Mutating an antibody Fv against a Pseudomonas helix-turn-helix protein, candidate by candidate

The target here is a helix-turn-helix protein from Pseudomonas, a fold best known from DNA-binding proteins; the sequence used may be only one domain of it. The binder is an antibody Fv, so there are two chains to keep track of, VH and VL. Residues are numbered straight along each chain as shown, not by an antibody numbering scheme.

Target sequence: MDVKQAFGIALRNARKRQKLTQEDFSIVSSRTYLSCLERGTKAVSLEKVVELTERLGIHPLALIVETFLVIDPGLDLEQLVDSVKSEMKKPS

Starting design, VH then VL: VH: QVQLVESGGGLVQPGGSLRLSCAASGFTFSSYGMSWVRQAPGKGLEWVSAIRPDLGVTYYADSVKGRFTISRDNSKNTLYLQMNSLRAEDTAVYYCARIKYIIGSGSFFDVWGQGTLVTVSS VL: QSALTQPASVSGSPGQSITISCTGTSSLVGSLDYLSWYQQHPGKAPKLMIYGANKRPSGVSNRFSGSKSGNTASLTISGLQAGDEADYYCSSKDDTTSNFVFGTGTKVEIK

Backbone model:
Amino acid sequence: MDVKQAFGIALRNARKRQKLTQEDFSIVSSRTYLSCLERGTKAVSLEKVVELTERLGIHPLALIVETFLVIDPGLDLEQLVDSVKSEMKKPS
Amino acid sequence: QVQLVESGGGLVQPGGSLRLSCAASGFTFSSYGMSWVRQAPGKGLEWVSAIRPDLGVTYYADSVKGRFTISRDNSKNTLYLQMNSLRAEDTAVYYCARIKYIIGSGSFFDVWGQGTLVTVSS
Amino acid sequence: QSALTQPASVSGSPGQSITISCTGTSSLVGSLDYLSWYQQHPGKAPKLMIYGANKRPSGVSNRFSGSKSGNTASLTISGLQAGDEADYYCSSKDDTTSNFVFGTGTKVEIK
Repeated sequence: MDVKQAFGIALRNARKRQKLTQEDFSIVSSRTYLSCLERGTKAVSLEKVVELTERLGIHPLALIVETFLVIDPGLDLEQLVDSVKSEMKKPS
Repeated sequence: QVQLVESGGGLVQPGGSLRLSCAASGFTFSSYGMSWVRQAPGKGLEWVSAIRPDLGVTYYADSVKGRFTISRDNSKNTLYLQMNSLRAEDTAVYYCARIKYIIGSGSFFDVWGQGTLVTVSS
Repeated sequence: QSALTQPASVSGSPGQSITISCTGTSSLVGSLDYLSWYQQHPGKAPKLMIYGANKRPSGVSNRFSGSKSGNTASLTISGLQAGDEADYYCSSKDDTTSNFVFGTGTKVEIK
């Protein structure tokens, strides 16, 4: 699956964990647009991720991290976090 | 030390159902993705299904979508494959495999069970 | 048919080097170093020989080496021995579908 499809799965999972419907996001985004995001037919901006995650009550990185975890069943969250920490320690 | 042991294979009629189990030991099962890979007699390896350690995300080959369901019970260190609507072409040895991921190297199957035979025949 | 194509068989004499090819698309082979190789003796489970296109897991002889060029990956067995007679499979994850794919398989024969 591509990144848009993986983001759609991550968004749906996060929404369902909060027991929200697509219509519960109507103030932030139209139901049609949310359906497109969850099906992976539209790309999302970082600004929109911030808006969606504010409604979900989670950090934007939680949604982005889940997206990449969905792409690869072998990718471990701890391993990913360690890789990010290692990259941040590299000299500029 | 790391070990995967499949069970539940057997003879079943077309249209029947069977549930396979894979008992894991020697590693933190809840930290690894798991997969089923099958091999028909005299044929090559065919990937069947995979499951993440978390998030409830599953993956299926097109040939088994809608008929097979992969699941896991992390409290029992056990992977499952529920096979419904079985066909003759599902006849194979079914292997349980552990998925390992390495940054820059991707995912691969580093540990395999010995397999369990499923025969679908009238 | 698998999207990863291998020759049906490859043969060599003891002590020689042989190479097994695995050809696929850019999404399976060409764009990433996510290719692995498995050895399978008759009646046994597969064993991981190479991961990340060219890396050996602990306990695998350095006679086994992997490489990749374009959309073709290769497994080379040097110093061919009787114990190398087996079936060999390449595998990759399709980066467009996230499905794993196995190659068609290659039987290595010692003559």

All the structures and binding effects below are computed estimates, and only experiments could confirm them.

The starting design sits over the target's loop from Asp72 to Asp76, the helix ends on either side of it, and the target's N-terminus. From VH, Arg52 in CDR-H2 hydrogen-bonds to the target's backbone at Leu69, Asp72 and Leu75. Nearby, Leu55 packs against the target's Glu66 and Leu69, while Tyr59 covers its Met1 and Pro73 and hydrogen-bonds to the backbone of its Val70. In CDR-H3, Tyr101 lies over the target's Asp72, Gly74 and Leu75. VL contributes mostly through CDR-L3, where Lys93, Thr96, Thr97 and Ser98 reach the target's Met1, Ile71 and Asp72. This design is the first reference, and each candidate is compared with the reference of the moment.

The first candidate carries two mutations, Y59D in VH and D95S in VL. Together, within the binding region of the binder, they are predicted to strongly disfavor binding to the target. In the reference, VH Tyr59 packs on the target's Met1 and Pro73 and hydrogen-bonds to the Val70 backbone, while VL Asp95 only grazes Met1. With both changes, the model no longer settles on a binding pose. Asp is small and charged, so it probably cannot replace the ring's packing, but the pair doesn't separate the two effects. The reference stays.

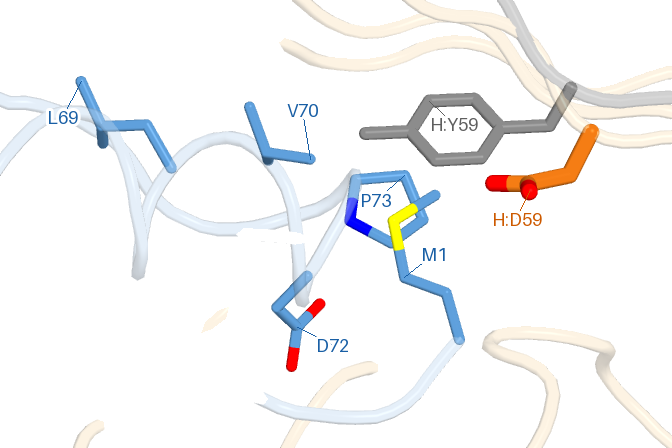
VH Y59D beside the target's Met1, Leu69, Val70, Asp72 and Pro73, with the old side chain in gray, the new one in orange and the target's residues in blue. In every panel, a dashed line is a polar contact in that particular model; the text goes by what most predictions agree on, which may be fewer bonds.

Next is VH Y59V, on its own. Our model estimates that Y59V greatly diminishes binding. The old tyrosine combines packing on the target's Met1 and Pro73 with a hydrogen bond to the backbone of Val70. Valine again leaves the model without a reliable pose. A likely reason is that its side chain is small and has no polar group, so it can't do either job well. The reference is unchanged.

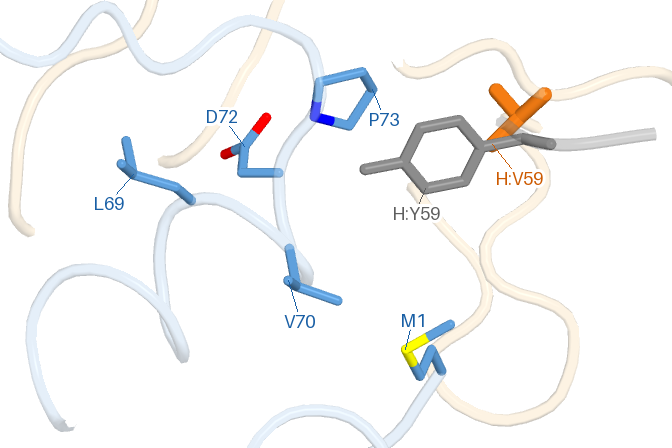
VH Y59V, shown with the target's Met1, Leu69, Val70, Asp72 and Pro73.

The next candidate moves to CDR-H3 with a single mutation, VH Y101H. It is predicted to leave the hold of the binder on the target, versus the reference, tighter. Tyr101 packs on the target's Asp72, Gly74 and Leu75, and its backbone hydrogen-bonds to Gln79. His101 keeps that backbone bond and the packing on Gly74 and Leu75, but now hydrogen-bonds to Asp72 instead of just lying against it. Trading plain contact for a polar interaction with an acidic residue plausibly accounts for the gain. Y101H goes into the reference.

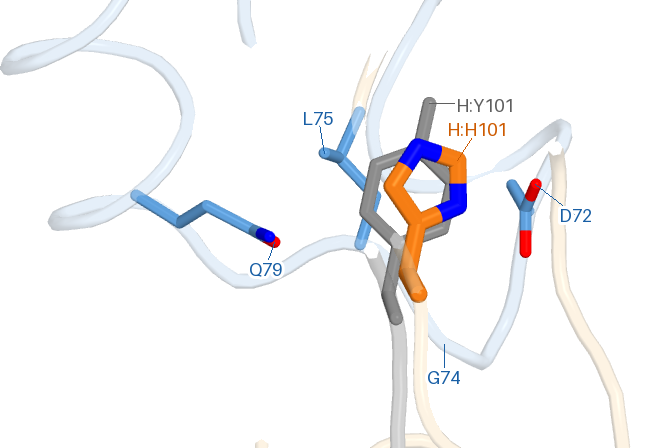
VH Y101H with the target's Asp72, Gly74, Leu75 and Gln79.

Now a pair: VH Y59F with VL T96Y. What this pair does, basically, is reduce binding, by the model's reckoning. Phe59 still packs on the target's Met1 and Pro73, as Tyr59 does, but the hydrogen bond to the Val70 backbone is gone. In VL, the backbone hydrogen bond at position 96 shifts from the target's Asp2 to its Met1, and VH Ile103 loses its packing on Ser83. The missing hydroxyl at position 59 may well contribute, though the pair can't prove it. Neither mutation is kept.

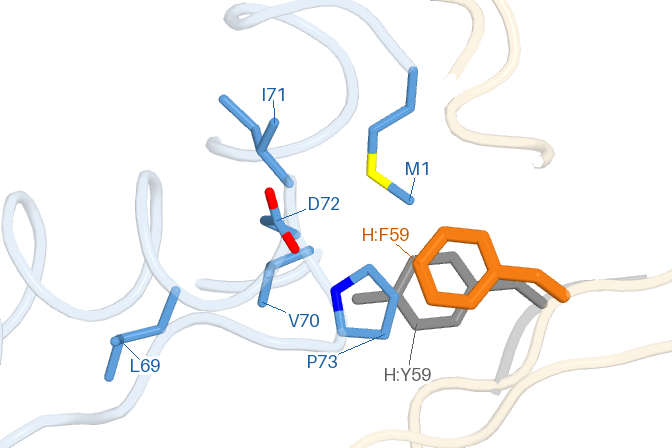
VH Y59F with the target's Met1, Leu69, Val70, Ile71, Asp72 and Pro73.

Another pair follows: VH P53K in CDR-H2 and VL L28M in CDR-L1. Within the binding region, the combination is predicted to favor binding to the target. VH Pro53 only brushes the target's Pro73, whereas Lys53 packs on Asp76 and forms a salt bridge with it. VL position 28 has no steady contact with the target before or after. VL Ser98 gains a backbone-to-backbone hydrogen bond with Met1, while VH Ala50 and Ile99 lose their packing on Pro73, and Ile99 also leaves Gly74. The new pairing of opposite charges is the likeliest help, but L28M wasn't tested separately. Both mutations join the reference.

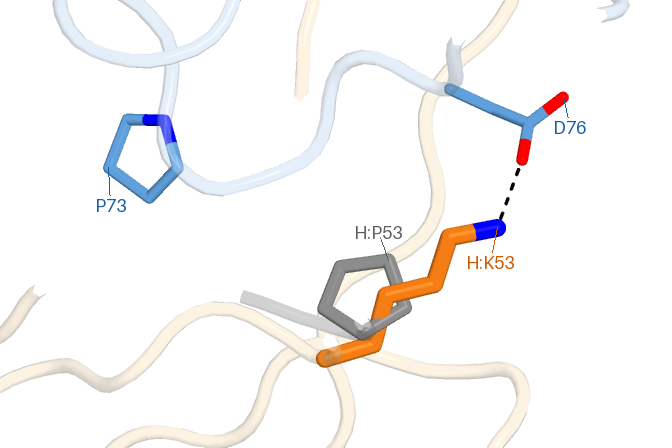
VH P53K with the target's Pro73 and Asp76.

The next candidate combines VH I103N with VL D95S, the light-chain change seen in the first candidate. Our model estimates that this pair boosts binding. Ile103 packs on the target's Gln79 and Ser83; Asn103 gives up Ser83 but hydrogen-bonds to the backbone of Gln79 while still packing there. VL position 95 has no steady contact either way. Around them, VH His101 gains packing on Gln79, and VL Ser98 swaps a hydrogen bond to the Ile71 backbone for packing on that residue. A polar side chain probably suits this spot better than a greasy one, although D95S may also play a part. Both are carried forward.

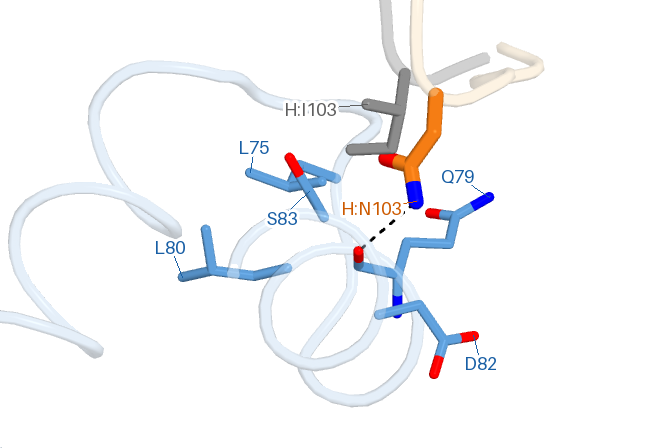
VH I103N with the target's Leu75, Gln79, Leu80, Asp82 and Ser83.

VH R52Y comes next, alone. It is predicted to leave the hold of the binder on the target, versus the reference, much looser. Arg52 hydrogen-bonds to the target's backbone at Leu69, Asp72 and Leu75, and packs on Leu69 and Pro73. With Tyr52 the model finds no dependable pose. Tyrosine is bulky enough to pack, but it offers far less hydrogen bonding than arginine, which is probably why it cannot stand in. Arg52 stays.

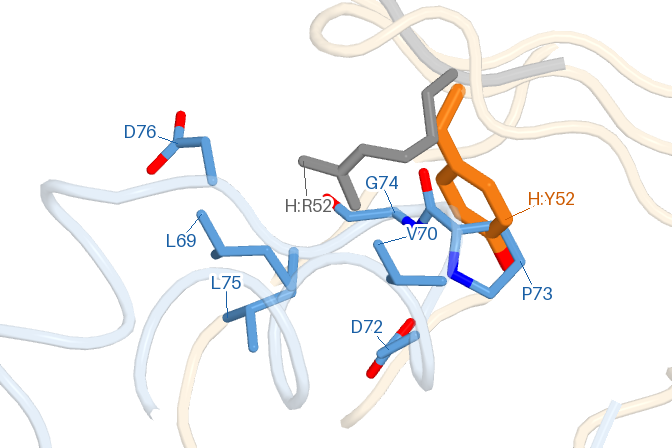
VH R52Y, laid onto the earlier design's pose, with the target's Leu69, Val70, Asp72, Pro73, Gly74, Leu75 and Asp76.

Then comes VH A50I together with VL T97S. What the pair does, basically, is reduce binding, again as a prediction. Ile50 packs on the target's Pro73, which Ala50 only grazes. VH Arg52 adds a hydrogen bond to the Pro73 backbone, and VH Val57 picks up packing on Ile9. VL position 97 makes only light contact in both versions. On the debit side, VH His101 loses its hydrogen bond to Asp72. That loss may matter, but with several contacts gained, the contact picture doesn't really explain the result. Neither mutation is kept.

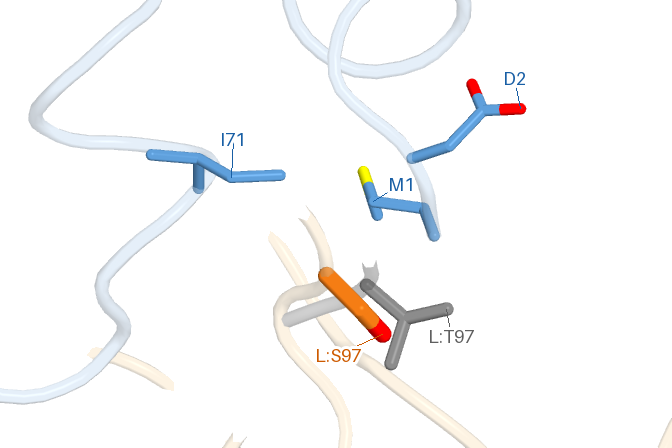
VL T97S with the target's Met1, Asp2 and Ile71.

The following candidate pairs VH R52D with VL K93R. Within the binding region, the two together are predicted to strongly disfavor binding to the target. Arg52 holds three backbone positions on the target (Leu69, Asp72 and Leu75) and packs on Leu69 and Pro73, while VL Lys93 packs on Asp72 and Pro73. After the change the model has no trustworthy placement for either. Putting a negative charge near the target's Asp72 and Asp76 looks unfavorable, though the share due to K93R is unknown. The reference stands.

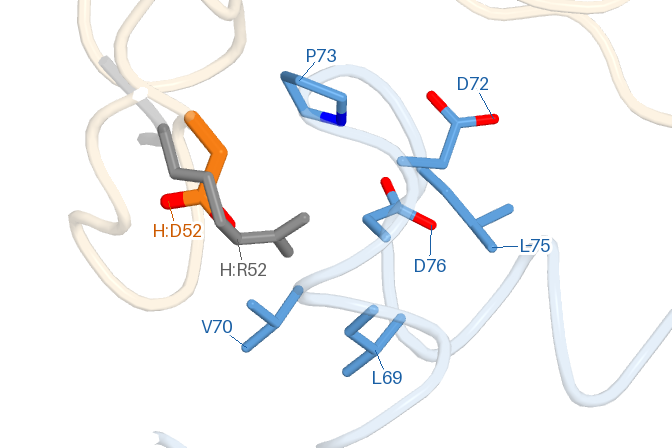
VH R52D, laid onto the earlier design's pose, with the target's Leu69, Val70, Asp72, Pro73, Leu75 and Asp76.

Two VH mutations in CDR-H2 come next, L55I and Y59M. Our model estimates that, as a pair, they greatly diminish binding. Leu55 packs on the target's Glu66 and Leu69 and makes a backbone hydrogen bond to Asn13; Ile55 merely skims that area. Met59 keeps packing on Pro73 but loses Met1, Val70 and the hydrogen bond to the Val70 backbone. VH Ala50 and Ile99 regain some packing on the loop, while VL Ser98 loses its backbone bond with Met1. Weaker contact at both mutated positions fits the drop, without saying which matters more. Both are dropped.

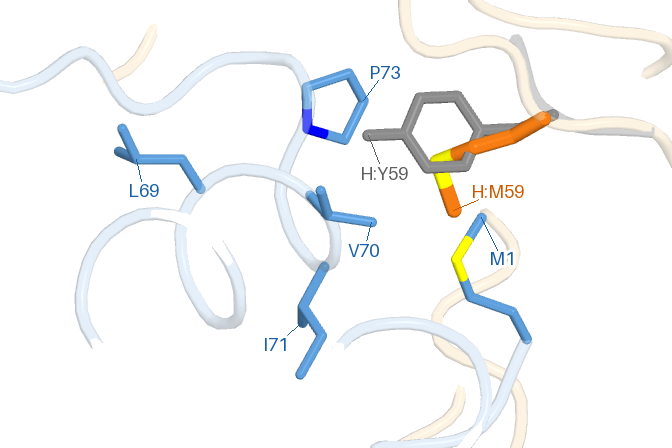
VH Y59M with the target's Met1, Leu69, Val70, Ile71 and Pro73.

The next pair is VH H101L with VL K93Y. It is predicted to leave the hold of the binder on the target, versus the reference, much looser. His101 hydrogen-bonds to the target's Asp72, packs on Gly74, Leu75 and Gln79, and makes a backbone hydrogen bond to Gln79. VL Lys93 packs on Asp72 and Pro73. The model can't place the new complex with any certainty. Both swaps remove a side chain suited to an acidic neighbor, which is a plausible cause, but the two are not separated. His101 and Lys93 remain.

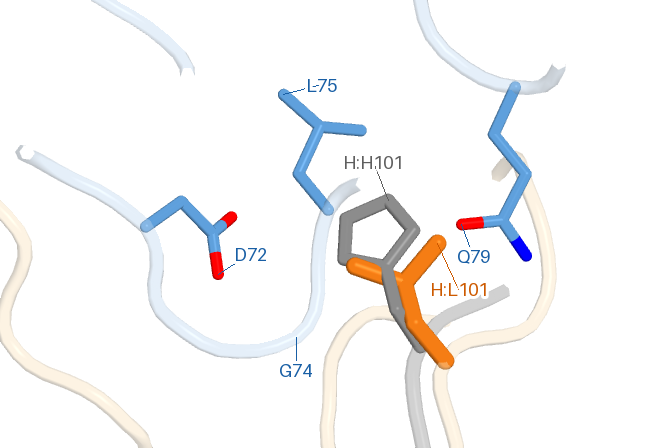
VH H101L with the target's Asp72, Gly74, Leu75 and Gln79.

On to a double change in CDR-L3, VL T97W and S98W. What these two do, basically, is reduce binding, according to the model. Thr97 touches the target's Met1 and Asp2 only lightly, and Trp97 has no steady contact at all. Ser98 hydrogen-bonds with the Met1 backbone through both its side chain and its own backbone, and packs on Ile71 and Pro73; Trp98 keeps only the Ile71 packing. VL Lys93 also loses Asp72. Two large rings probably fit poorly where a small polar residue was working. The reference is unchanged.

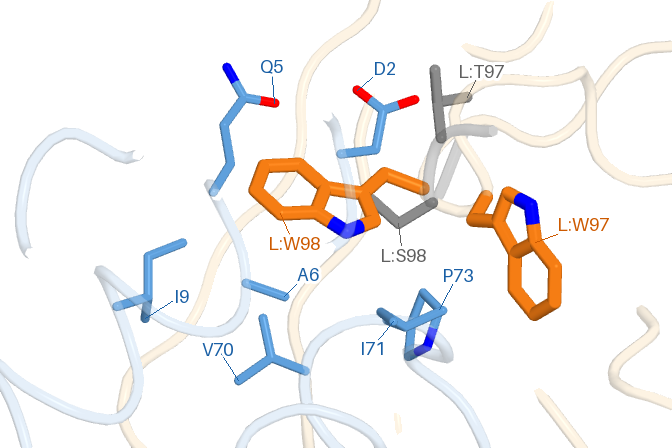
VL T97W and S98W with the target's Asp2, Gln5, Ala6, Ile9, Val70, Ile71 and Pro73.

This candidate changes two VH positions at once, R52E and Y59D. Within the binding region, the pair is predicted to strongly disfavor binding to the target. It gives up Arg52's hydrogen bonds to the backbone of the target's Leu69, Asp72 and Leu75, along with Tyr59's packing on Met1, Val70 and Pro73 and its bond to the Val70 backbone. No reliable pose emerges. Two new negative charges beside an acidic loop are a likely problem, though the contributions can't be split. Neither is kept.

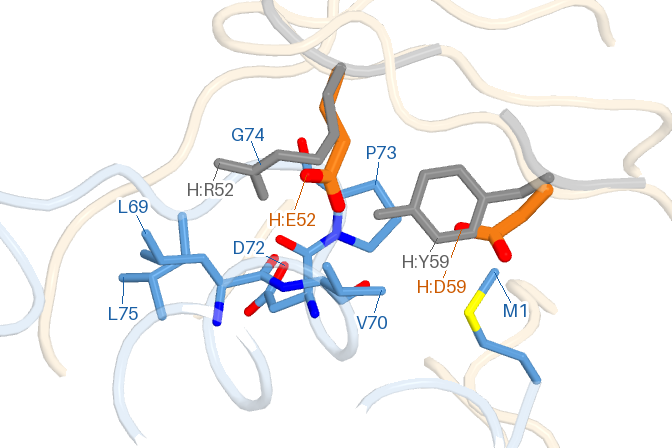
VH R52E and Y59D, laid onto the earlier design's pose, with the target's Met1, Leu69, Val70, Asp72, Pro73, Gly74 and Leu75.

A gentler swap at the same position follows, VH R52K, together with VL T96A. Our model estimates that the pair greatly diminishes binding. Lys52 still hydrogen-bonds to the target's backbone at Leu69, Asp72 and Leu75 and still packs on Leu69, but it loses Pro73. VL Thr96 touches Met1 and Asp2 lightly, and Ala96 has no steady contact. Those losses look small beside the size of the predicted drop, so the contacts don't fully explain it. Arg52 and Thr96 stay.

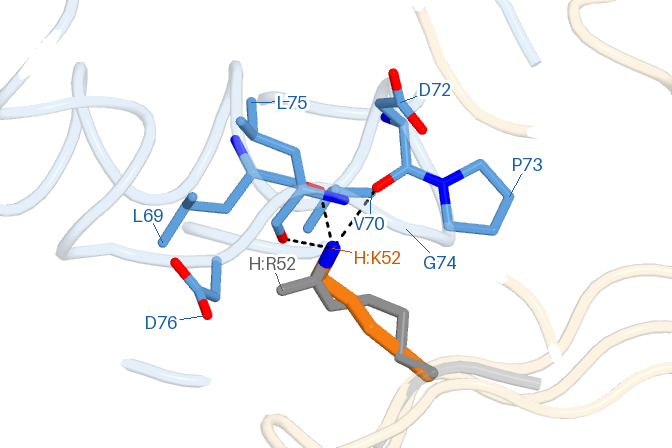
VH R52K with the target's Leu69, Val70, Asp72, Pro73, Gly74, Leu75 and Asp76.

Back in CDR-H3, the next candidate is the single mutation VH N103E. It is predicted to leave the hold of the binder on the target, versus the reference, looser. Asn103 packs on the target's Gln79 and hydrogen-bonds to its backbone. Glu103 loses both and packs on Ser83 instead. Losing that hydrogen bond is the simplest explanation: glutamate is polar too, but it is longer and charged, and doesn't reproduce the contact. Asn103 is retained.

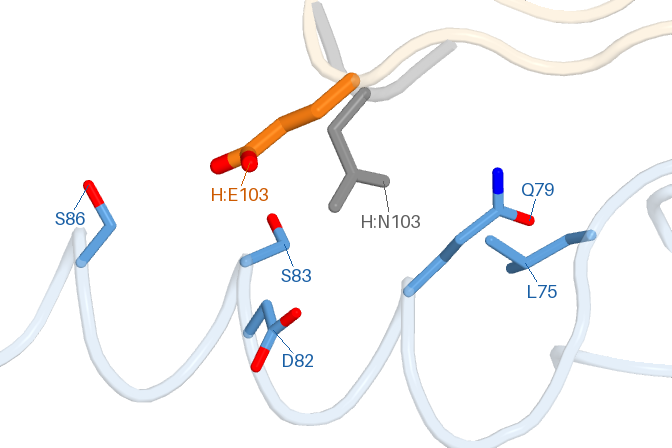
VH N103E with the target's Leu75, Gln79, Asp82, Ser83 and Ser86.

The next pair is VH Y59N with VL S98I. What it does, basically, is sharply reduce binding, as far as the model can tell. Asn59 keeps packing on the target's Met1 but loses Val70 and Pro73, plus the hydrogen bond to the Val70 backbone. Ile98 packs on Asp2, Val3 and Ile71 but gives up Ser98's hydrogen bonds with Met1. Some contacts appear elsewhere, including a backbone bond from VL Thr97 to Met1, while VH Lys53 loses its packing on Asp76 and VL Lys93 its packing on Asp72. The smaller, non-aromatic Asn59 probably covers too little, with S98I a possible accomplice. The reference stays.

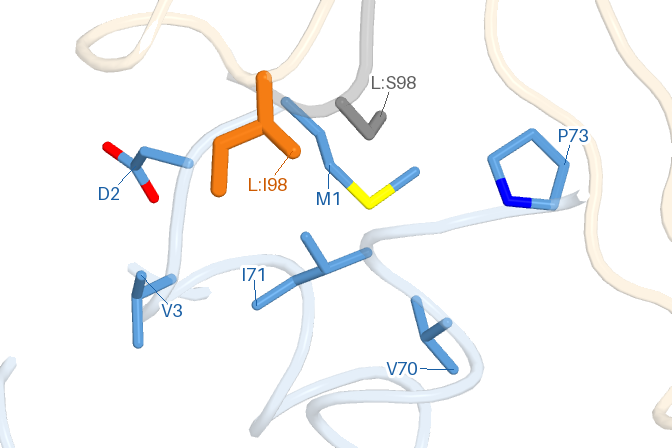
VL S98I with the target's Met1, Asp2, Val3, Val70, Ile71 and Pro73.

Next, VH Y59W is paired with VL T96Y. Within the binding region, the pair is predicted to strongly disfavor binding to the target. Trp59 actually packs more widely than Tyr59, on the target's Met1, Val70, Ile71, Asp72 and Pro73, but the hydrogen bond to the Val70 backbone disappears. VL position 96 still makes only light contact, and the backbone bond to Met1 passes from VL Ser98 to Thr97. Extra aromatic surface apparently doesn't make up for the lost polar contact, with the caveat that T96Y came along. Tyr59 is kept.

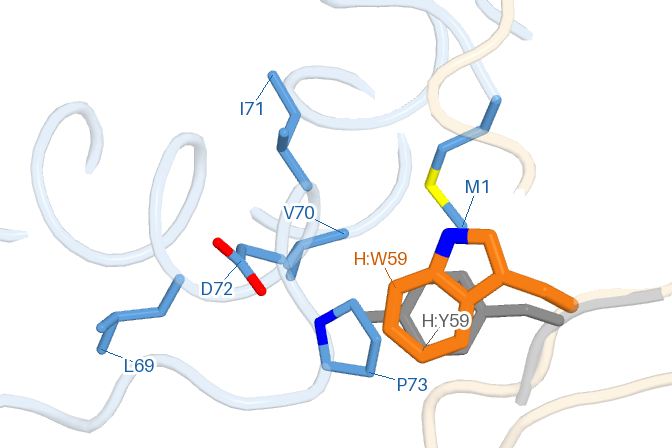
VH Y59W with the target's Met1, Leu69, Val70, Ile71, Asp72 and Pro73.

Then there is VL N99D, alone. Our model estimates that N99D leaves binding about the same. Asn99 barely meets the target's Met1, and Asp99 does no more. With so little contact at stake, it makes sense that the added charge hardly registers. The mutation isn't carried forward.

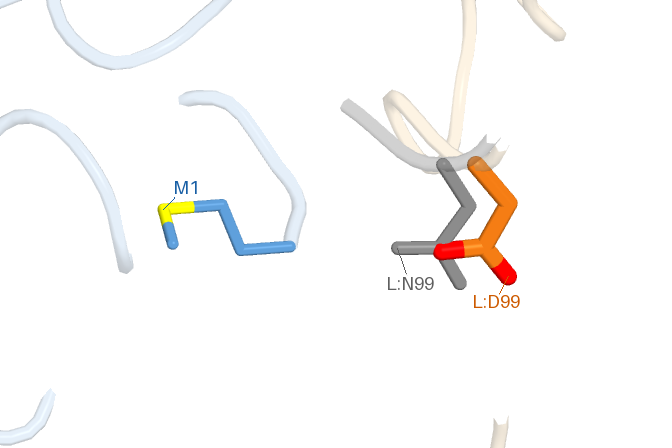
VL N99D with the target's Met1.

That leaves the reference from the I103N and D95S candidate as the best design overall. It differs from the start by P53K, Y101H and I103N in VH and by L28M and D95S in VL, and it is predicted to bind far better than the starting design.

Final design, VH then VL: VH: QVQLVESGGGLVQPGGSLRLSCAASGFTFSSYGMSWVRQAPGKGLEWVSAIRKDLGVTYYADSVKGRFTISRDNSKNTLYLQMNSLRAEDTAVYYCARIKHINGSGSFFDVWGQGTLVTVSS VL: QSALTQPASVSGSPGQSITISCTGTSSMVGSLDYLSWYQQHPGKAPKLMIYGANKRPSGVSNRFSGSKSGNTASLTISGLQAGDEADYYCSSKDSTTSNFVFGTGTKVEIK

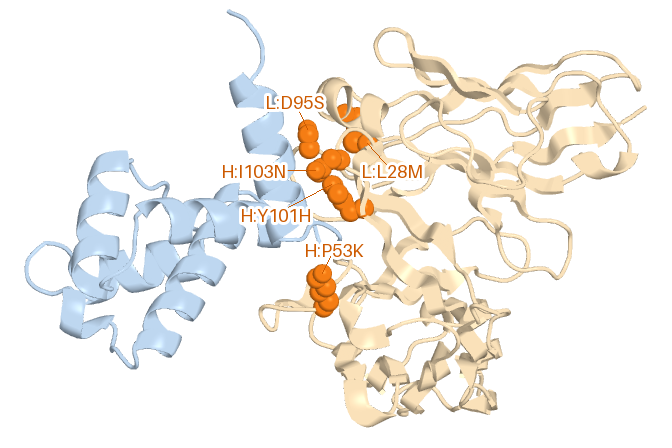
The whole final complex, with the target in pale blue, the binder in pale orange and the side chains that differ from the start as orange spheres.

So what does this target want from a binder? The predictions favor a VH-led interface around the 72 to 76 loop. Position 52 wants arginine: Tyr alone is predicted to be far worse, and Asp, Glu and even Lys do just as badly in pairs. Position 59 wants tyrosine, which offers both a ring and a hydrogen bond to the target's Val70 backbone. All six replacements tried there lose that bond and are predicted to weaken binding, though only Val was tested alone.

At position 53, a positive charge facing the target's Asp76 looks useful, with the small doubt that L28M came with it. At 101, histidine beats tyrosine in a clean comparison, and its hydrogen bond to the target's Asp72 is the likely reason; leucine fares badly, but only alongside K93Y. At 103, a neutral polar residue such as asparagine looks best. Glutamate is worse on its own, while the gain over isoleucine came together with D95S. Leucine at 55 seems worth keeping too, though isoleucine was only tried alongside Y59M.

In VL, the predictions lean toward lysine at 93 and a small polar serine at 98, near the target's Met1, but every replacement at those positions was tried in a pair, so hold that loosely. Position 99 appears tolerant of Asp. What to avoid most is negative charge at VH 52 or 59, next to the target's acidic loop, and the assumption that more packing can pay for a lost hydrogen bond.